The starting design was a 113-residue nanobody (VHH) modelled against an SLH domain-containing protein from Firmicutes bacterium CAG:137, with its CDR2 lying along a target loop. All structures and changes in binding were predicted computationally, and none was confirmed by measurement.

Target sequence, possibly a single domain of the protein: MTGTTFCPDEAVTREQAATFLYRYVTEYLGLTPEQSGDLSGYSDSARISAYAREAVAWAVSESFLEGYGDGTLRPRANLTRAQMAKFLTILAQDF

Starting binder sequence: DVQLVESGGGLVQPGGSLRLSCAASESILSIKRLAWYRQGPGEQRELVAVISIDGNPMYADSVKGRFTISRDNAKNMVYLLMSNLRPEDTAVYYCNRLRYTPWGQGTQVTVSS

This is the structural model for those sequences.
């Protein structure tokens, strides 16, 4: 059901957050980043949605999105509250 | 507040090159992103290039492949190397931090055929 009340822990996946930031930079600011990251080292890189692959690679190269100690990115996992706060700080203060 | 002073503009023929400089009045190590903007005759000011503290650049499509932004954190300098200049690059160029209101005087670049 698409009408569920939002909970902060369920609002956005990690790959969705990377995509939102990437589109903010490329579409709103009109800028093309020169950096991209190599995702082949993450055991779950195949789980990155096709639409998000470019954005995730960029976000990793900028350290906006960090992998976990077990070698995964967990692109489809929801952001934690701490990760959401970092994302919002990037939008408000880095750009 | 950090003052940013632009220089290096001038008159150049199409296809020519210029390097713009931006000197900061104090350390830029606390400024995560620095940018060049430009404002052509009768136009709104537009973002041209951004450089992060780690040296990661971003460019507007209109200048990608022709302009190179760089920063020297030790010397408190930002640079814009402009190559293959076109008449539409004619503008006053400004150096500033993102989302910051006070602007310097800028430096005029005129590309004249």
């Amino acid at each position: 059901m698409t009408g569920t009340t939002f909970c902060p822990d369920e609002a956005v996946t990690r790959e969705q957050a990377a995509t939102f930031l990437y589109r903010y930079v490329t579409e709103y600011l009109g800028l093309t980043p020169e950096q991209s990251g190599d995702l082949s080292g993450y055991s779950d890189s195949a789980r990155i949605s096709a639409y998000a692959r470019e954005a995730v690679a960029w976000a990793v190269s900028e350290s906006f999105l960090e992998g976990y100690g077990d070698g995964t990115l967990r692109p489809r996992a929801n952001l934690t509250r701490a990760q959401m706060a970092k994302f919002l700080t990037i939008l408000a203060q880095d750009f | 507040d950090v003052q940013l002073v632009e220089s290096g503009g001038g008159l150049v023929q199409p296809g020519g090159s210029l390097r713009l400089s931006c000197a900061a009045s104090e350390s830029i190590l606390s400024i995560k992103r620095l940018a060049w903007y430009r404002q052509g005759p009768g136009e709104q000011r537009e973002l041209v290039a951004v450089i992060s503290i780690d040296g990661n650049p971003m460019y507007a499509d209109s200048v990608k492949g022709r302009f190179t932004i760089s920063r020297d954190n030790a010397k408190n300098m930002v640079y814009l190397l402009m190559s293959n200049l076109r008449p539409e690059d004619t503008a006053v160029y400004y150096c500033n931090r993102l989302r910051y209101t006070p602007w310097g005087q800028g430096t005029q670049v005129t590309v004249s055929s």

Numbering is sequential along each chain and follows no antibody scheme. Binder Pro57 and Tyr59 formed backbone-to-backbone hydrogen bonds with target Glu34 and Thr32, respectively. Between them, binder Met58 reached into a hydrophobic patch of target Val25, Leu31, Pro33, Trp58 and Phe95. Binder Arg33, in CDR1, formed salt bridges with target Glu62 and Asp94, while Leu98 and Arg99 of CDR3 rested against target Phe95. In the binder framework, Leu47 touched target Leu31 and Lys64 paired with target Glu34.

## Mutant 1: P57S

P57S was predicted to bind more strongly than the starting design. Binder Ser57 kept the backbone hydrogen bond with target Glu34 and exchanged proline's packing on that residue for hydrogen bonds to target Gln35, including a backbone bond. Serine has a backbone NH and a hydroxyl, both absent in proline, which probably suited this polar stretch of loop. The mutant became the incumbent.

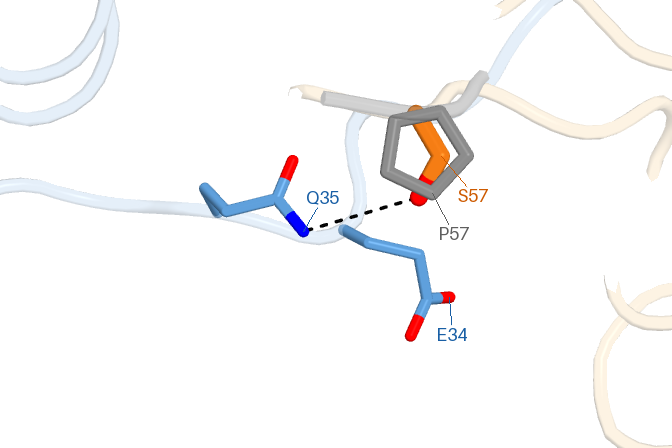
P57S is shown beside target Glu34 and Gln35, with the old side chain gray, the new one orange and target residues blue. The close-ups each come from a single predicted structure, whose polar contacts are dashed; the text follows the consensus of the predictions, so the two can differ.

## Mutant 2: S57V/L98F

Predicted binding with S57V/L98F worsened sharply. Binder Val57 kept the backbone bonds and leaned on target Glu34, but lacked serine's additional hydrogen bond to target Gln35. Binder Phe98 reached target Leu29 as well as Phe95, and the salt bridge from binder Lys64 was lost. The added nonpolar contact evidently did not compensate, although neither mutation could be blamed individually.

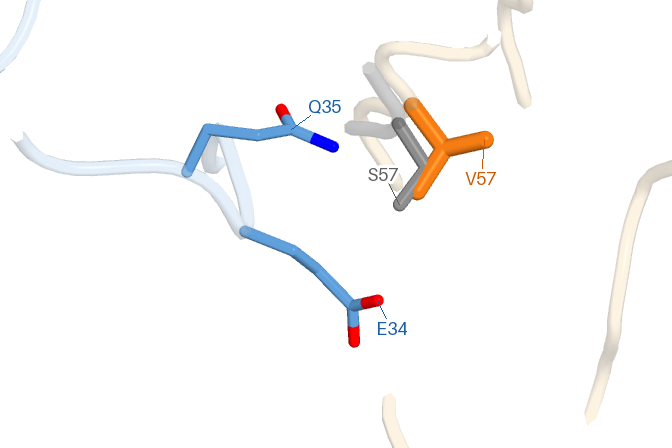
S57V is shown with target Glu34 and Gln35.

## Mutant 3: G55K

With G55K, the binder was predicted to hold the target about as tightly as the incumbent did. Binder position 55 only grazed target Gln35, whether as glycine or lysine, so the new charge found no partner. The salt bridge between binder Lys64 and target Glu34 disappeared without evident cost. G55K was not retained.

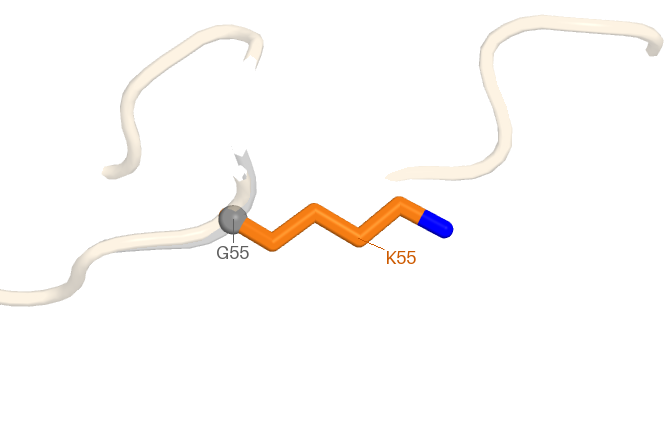
G55K is shown with no target residue near enough to draw.

## Mutant 4: N56W/Y59R

If tested, N56W/Y59R would be expected to fall far behind the incumbent. Binder Asn56 had sat against target Gln35 and Glu62, hydrogen-bonding to the latter, while binder Tyr59 lay on target Glu34. The mutant could not be placed reliably on the target. Tryptophan may have been too bulky for its site, but its effect could not be separated from that of arginine.

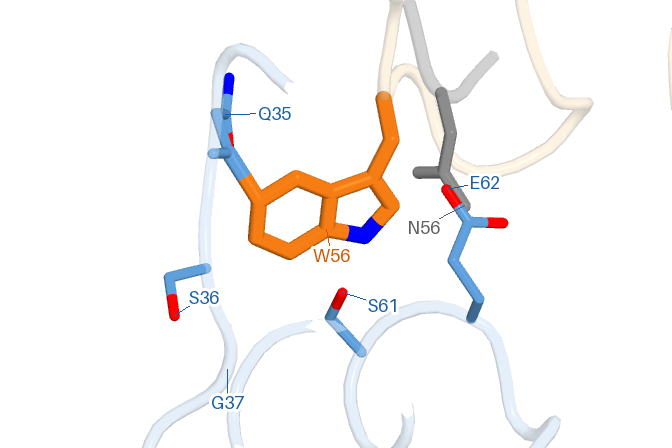
N56W is shown with target Gln35, Ser36, Gly37, Ser61 and Glu62.

## Mutant 5: Y59F

The modelled grip of the Y59F mutant neither tightened nor loosened appreciably. Binder Phe59 reproduced both the backbone hydrogen bond with target Thr32 and the packing against target Glu34, suggesting that the tyrosine hydroxyl contributed little. The incumbent kept Tyr59.

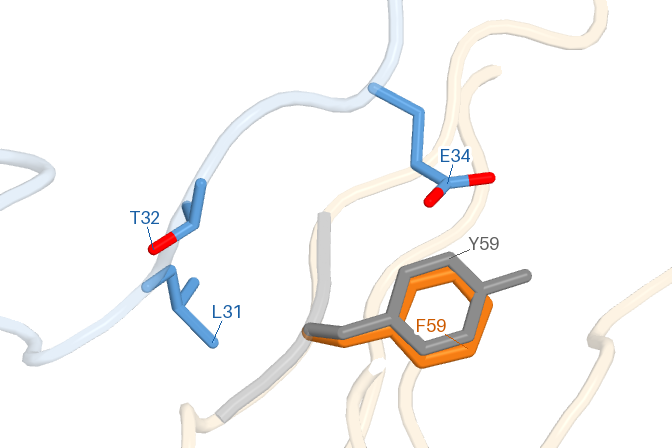
Y59F is shown with target Leu31, Thr32 and Glu34.

## Mutant 6: N56L/S57Q

Against the incumbent, N56L/S57Q was roughly equivalent in predicted binding. Binder Leu56 still contacted target Gln35 and Glu62 but gave up the hydrogen bond to Glu62. Binder Gln57 preserved the backbone bonds and traded serine's additional bond to target Gln35 for contact with target Glu34. Packing may have offset the polar losses, and neither lost bond appeared indispensable. The pair was not carried forward.

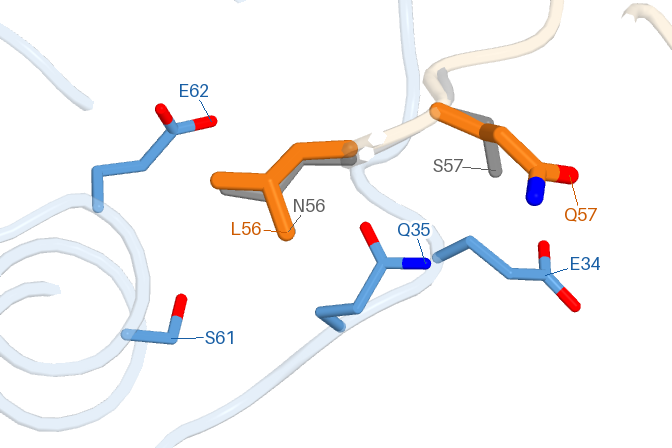
N56L/S57Q is shown with target Glu34, Gln35, Ser61 and Glu62.

## Mutant 7: S57N

Computed binding with S57N worsened. Binder Asn57 retained only the backbone bond with target Glu34, and the binder Lys64 salt bridge was also lost. Because that bridge had been dispensable in G55K, the likelier cause was the loss of all hydrogen bonding from position 57 to target Gln35. Polarity alone apparently did not make a residue a substitute for serine.

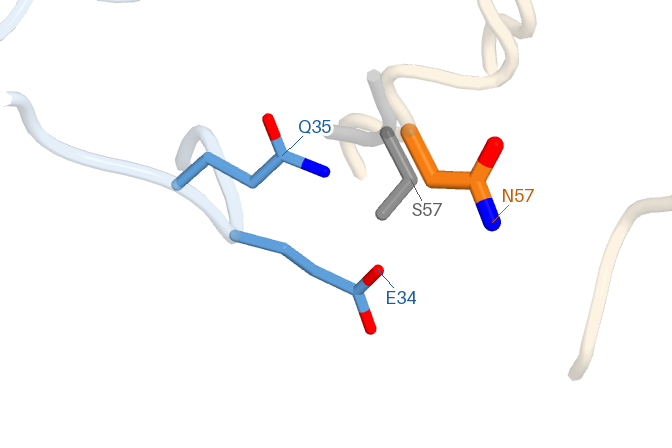
S57N is shown with target Glu34 and Gln35.

## Mutant 8: N56S/S57H

With N56S/S57H, the binder was predicted to hold the target far more loosely. The mutations shortened binder residue 56, which had bonded to target Glu62, and put a bulky ring on residue 57, which had bonded to target Glu34 and Gln35. No dependable binding arrangement emerged, leaving the new contacts and each mutation's share unknown.

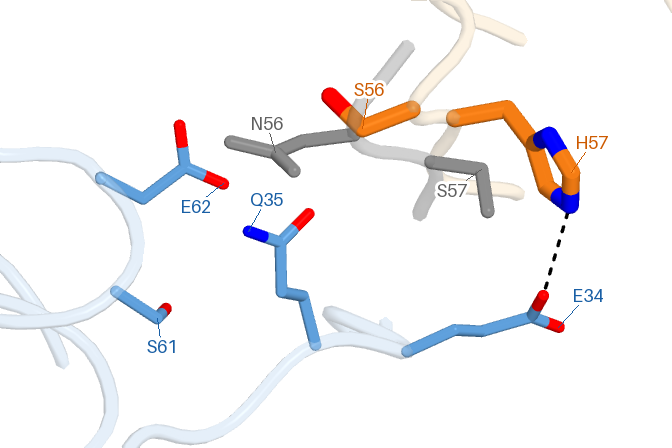
N56S/S57H is shown with target Glu34, Gln35, Ser61 and Glu62.

## Mutant 9: N56D

In a test, N56D would be expected to trail the incumbent by a wide margin. Binder Asp56 still lay against target Gln35 and Glu62, but it placed a negative charge beside the carboxylate with which asparagine had been in contact. Binder Met58 also lost touch with target Val25. As aspartate and asparagine are nearly the same size, repulsion from target Glu62 was the most plausible explanation.

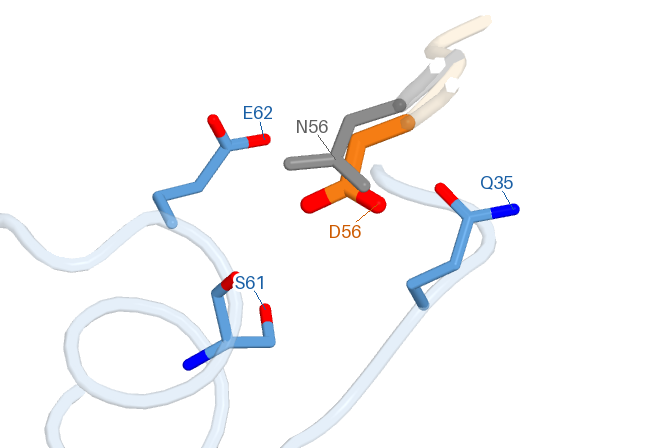
N56D is shown with target Gln35, Ser61 and Glu62.

## Mutant 10: M58L/Y59L

The predicted grip of the M58L/Y59L mutant tightened. Binder Leu58 contacted target Val25, Leu31, Pro33 and Phe95 but no longer reached Trp58. Binder Leu59 kept the backbone bond with target Thr32 and the packing on Glu34, and binder Ser57 gained a hydrogen bond to target Glu34. Meanwhile, the binder lost Val50 packing on target Leu31, the Asn56 bond to target Glu62 and the Lys64 salt bridge.

Leucine is less flexible than methionine and may have filled the hydrophobic patch at lower entropic cost, but the contacts did not clearly explain the gain, and neither mutation was examined alone. The incumbent became P57S/M58L/Y59L.

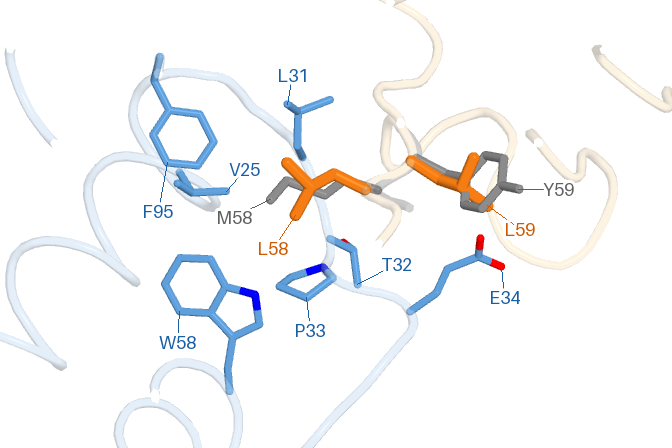
M58L/Y59L is shown with target Val25, Leu31, Thr32, Pro33, Glu34, Trp58 and Phe95.

## Mutant 11: V50P

Against the new incumbent, V50P was far weaker in predicted binding. Binder Val50 had only brushed target Leu31, whereas Pro50 made no consistent target contact and the nanobody docked differently. The loss of so light a contact hardly explained the result, which suggested an indirect effect of proline's constrained backbone in this sequence context.

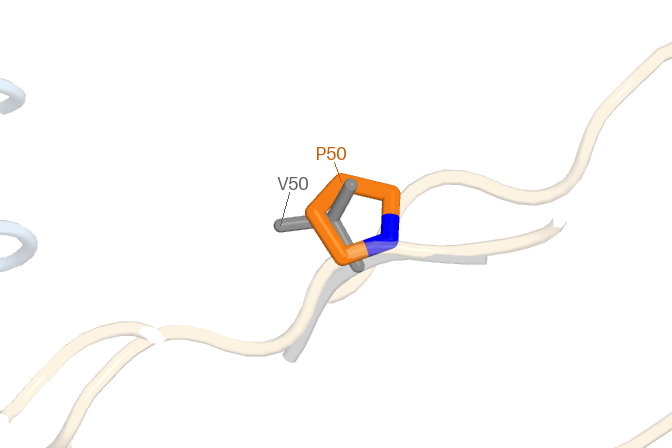
V50P is shown with the previous binder superimposed on the new pose and no target residue near enough to draw.

## Mutant 12: V50P/L98I

Predicted binding with V50P/L98I improved. Binder Pro50 now nestled against target Leu31 and Phe95, and binder Ile98 pressed on target Phe95, which Leu98 had only skimmed in the incumbent. Binder Asn56 gained a hydrogen bond to the backbone of target Ser61, and binder Asp61 paired its backbone with that of target Gly30. Binder Leu58 gained contact with target Thr32 and lost it with Val25, while binder Arg99 ceased to lie on target Phe95.

Comparison with V50P alone showed that L98I turned a large predicted loss into a gain, perhaps because the β-branched isoleucine and the proline fitted together around target Phe95. Whether L98I would help without proline was not established. The incumbent became V50P/P57S/M58L/Y59L/L98I.

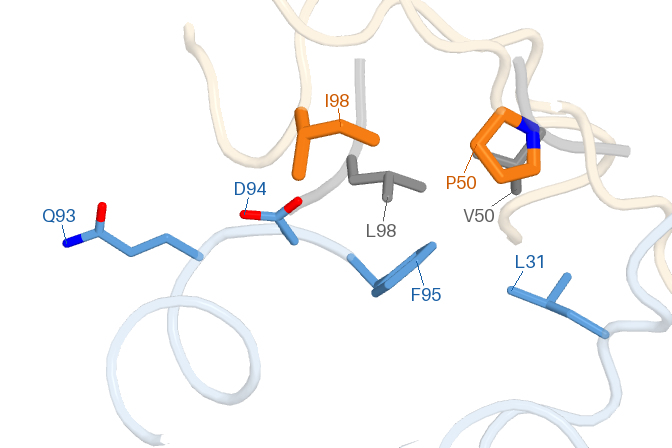
V50P/L98I is shown with target Leu31, Gln93, Asp94 and Phe95.

## Mutant 13: G55E/L59M

With G55E/L59M, the binder was predicted to attach far more loosely. Binder Gly55 had made marginal contact with target Gln35, and Leu59 had lain along target Thr32 and Glu34. The mutant's position on the target was too uncertain to assign contacts. Added negative charge near an acidic surface and a more flexible side chain at binder position 59 were both possible causes.

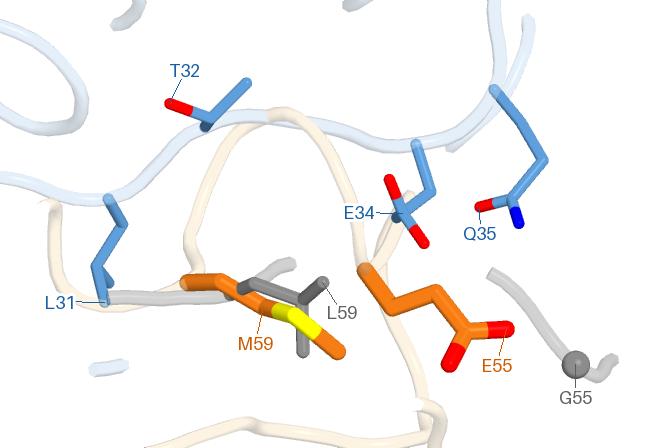
G55E/L59M is overlaid on the earlier design's pose, with target Leu31, Thr32, Glu34 and Gln35.

## Mutant 14: P50E/I98Y

If tested, P50E/I98Y would be expected to finish far behind the incumbent. Binder Pro50 and Ile98 had together covered target Leu31 and Phe95. Neither replacement kept a stable target contact, and the binding orientation changed. A carboxylate and a large aromatic ring probably fitted poorly where compact nonpolar residues had been, though their separate effects were unresolved.

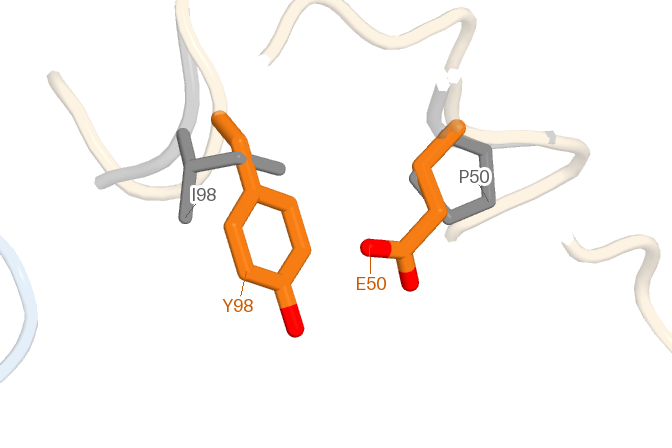
P50E/I98Y is shown with the previous binder superimposed on the new pose and no target residue near enough to draw.

## Mutant 15: R33Y/S57P

The modelled grip of the R33Y/S57P mutant loosened greatly, and no reliable complex was obtained. Binder Arg33 had bridged target Glu62 and Asp94, bonded to the Asp94 backbone and rested on target Phe95. Neutral tyrosine could not supply those salt bridges. S57P also undid the earlier favorable mutation, removing the groups that bonded to target Gln35, so both changes may have contributed.

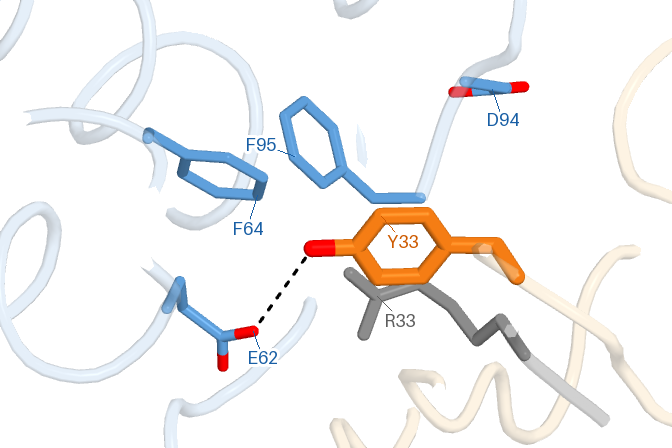
R33Y is shown with target Glu62, Phe64, Asp94 and Phe95.

## Mutant 16: R99F

Relative to the incumbent, R99F was far weaker in computed binding. Binder Arg99 had hydrogen-bonded to the backbone of target Ala92 and lain against Gln93, at the end of a target helix. Exposed carbonyls at a helix C-terminus generally favor positively charged hydrogen-bond donors, and a phenyl ring offers neither charge nor donor. This plausibly explained the loss, although the mutant could not be positioned with confidence.

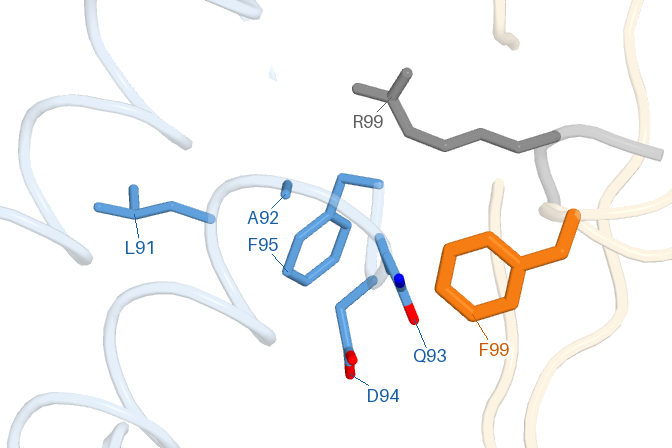
R99F is overlaid on the earlier design's pose, with target Leu91 through Phe95.

## Mutant 17: R33Y/S57L

Predicted binding with R33Y/S57L worsened severely, with no well-defined placement on the target. The binder again lost the charge that paired with target Glu62 and Asp94, along with the serine hydroxyl beside target Gln35. Leucine, unlike proline, retains a backbone NH, so the repeated loss cast suspicion on R33Y. That mutation was never examined alone, however.

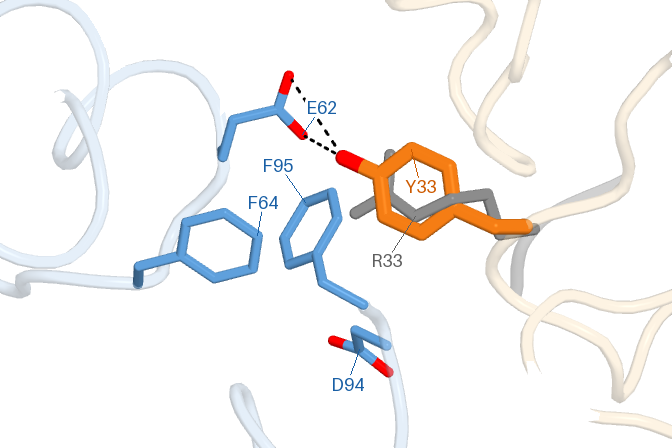
R33Y is shown beside target Glu62, Phe64, Asp94 and Phe95.

## Mutant 18: G55L/L59M

In a test, G55L/L59M would be expected to lag far behind the incumbent. The nanobody adopted another orientation, in which neither new residue held a lasting target contact, forfeiting the interactions of binder Leu59 with target Thr32 and Glu34. Binder Gly55 had scarcely met the target and had earlier tolerated lysine, so the contacts did not reveal which mutation caused the shift.

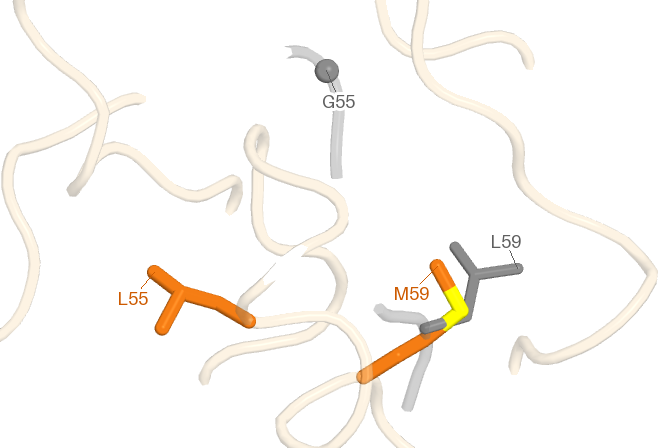
G55L/L59M is shown with the previous binder superimposed on the new pose and no target residue near enough to draw.

## Mutant 19: G55S/R99W

G55S/R99W would be expected to come out far behind the incumbent if tested. No trustworthy binding geometry was found. Tryptophan removed the charged side chain with which binder position 99 had engaged target Ala92 and Gln93. The resemblance to R99F suggested that this could suffice, although a contribution from serine at the peripheral binder position 55 was not excluded.

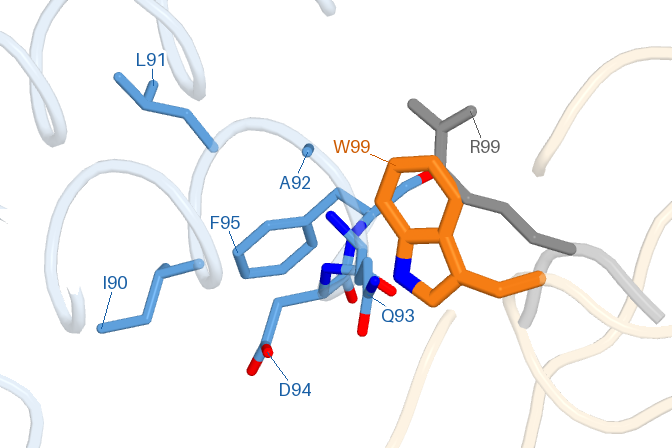
R99W is overlaid on the earlier design's pose, with target Ile90 through Phe95.

## The design and its interface

The best design was mutant 12, which carried V50P/P57S/M58L/Y59L/L98I. It was predicted to bind far more strongly than the starting design, and its interface was modelled with confidence.

Its sequence: DVQLVESGGGLVQPGGSLRLSCAASESILSIKRLAWYRQGPGEQRELVAPISIDGNSLLADSVKGRFTISRDNAKNMVYLLMSNLRPEDTAVYYCNRIRYTPWGQGTQVTVSS

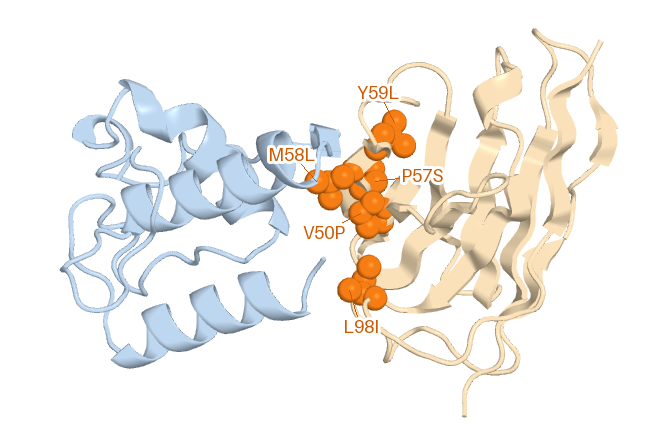
The whole complex is shown with the target pale blue, the binder pale orange and the V50P/P57S/M58L/Y59L/L98I side chains as orange spheres.

The predictions favored a binder that paired its backbone with the target loop, through binder positions 57, 59 and 61 opposite target Glu34, Thr32 and Gly30. Serine suited position 57, apparently by also engaging target Gln35. Around target Leu31 and Phe95, they favored aliphatic side chains at binder positions 47, 50, 58 and 98. These gains came in pairs, Leu58 with Leu59 and Pro50 with Ile98, and are best transferred as pairs. Around this nonpolar core, the favored design placed binder Lys32 and Arg33 against target Asp94, Arg33 and a neutral Asn56 against target Glu62, and Arg99 at the target helix end near Ala92.

The clearest changes to avoid in the binder, by these predictions, were a negative charge at position 56, asparagine at 57, an aromatic replacement for Arg99, and Pro50 without Ile98. Tyrosine at 33, glutamate at 50, aromatic residues at 98 and methionine at 59 also accompanied large predicted losses, but only in combination with other mutations, so the evidence against each was weaker.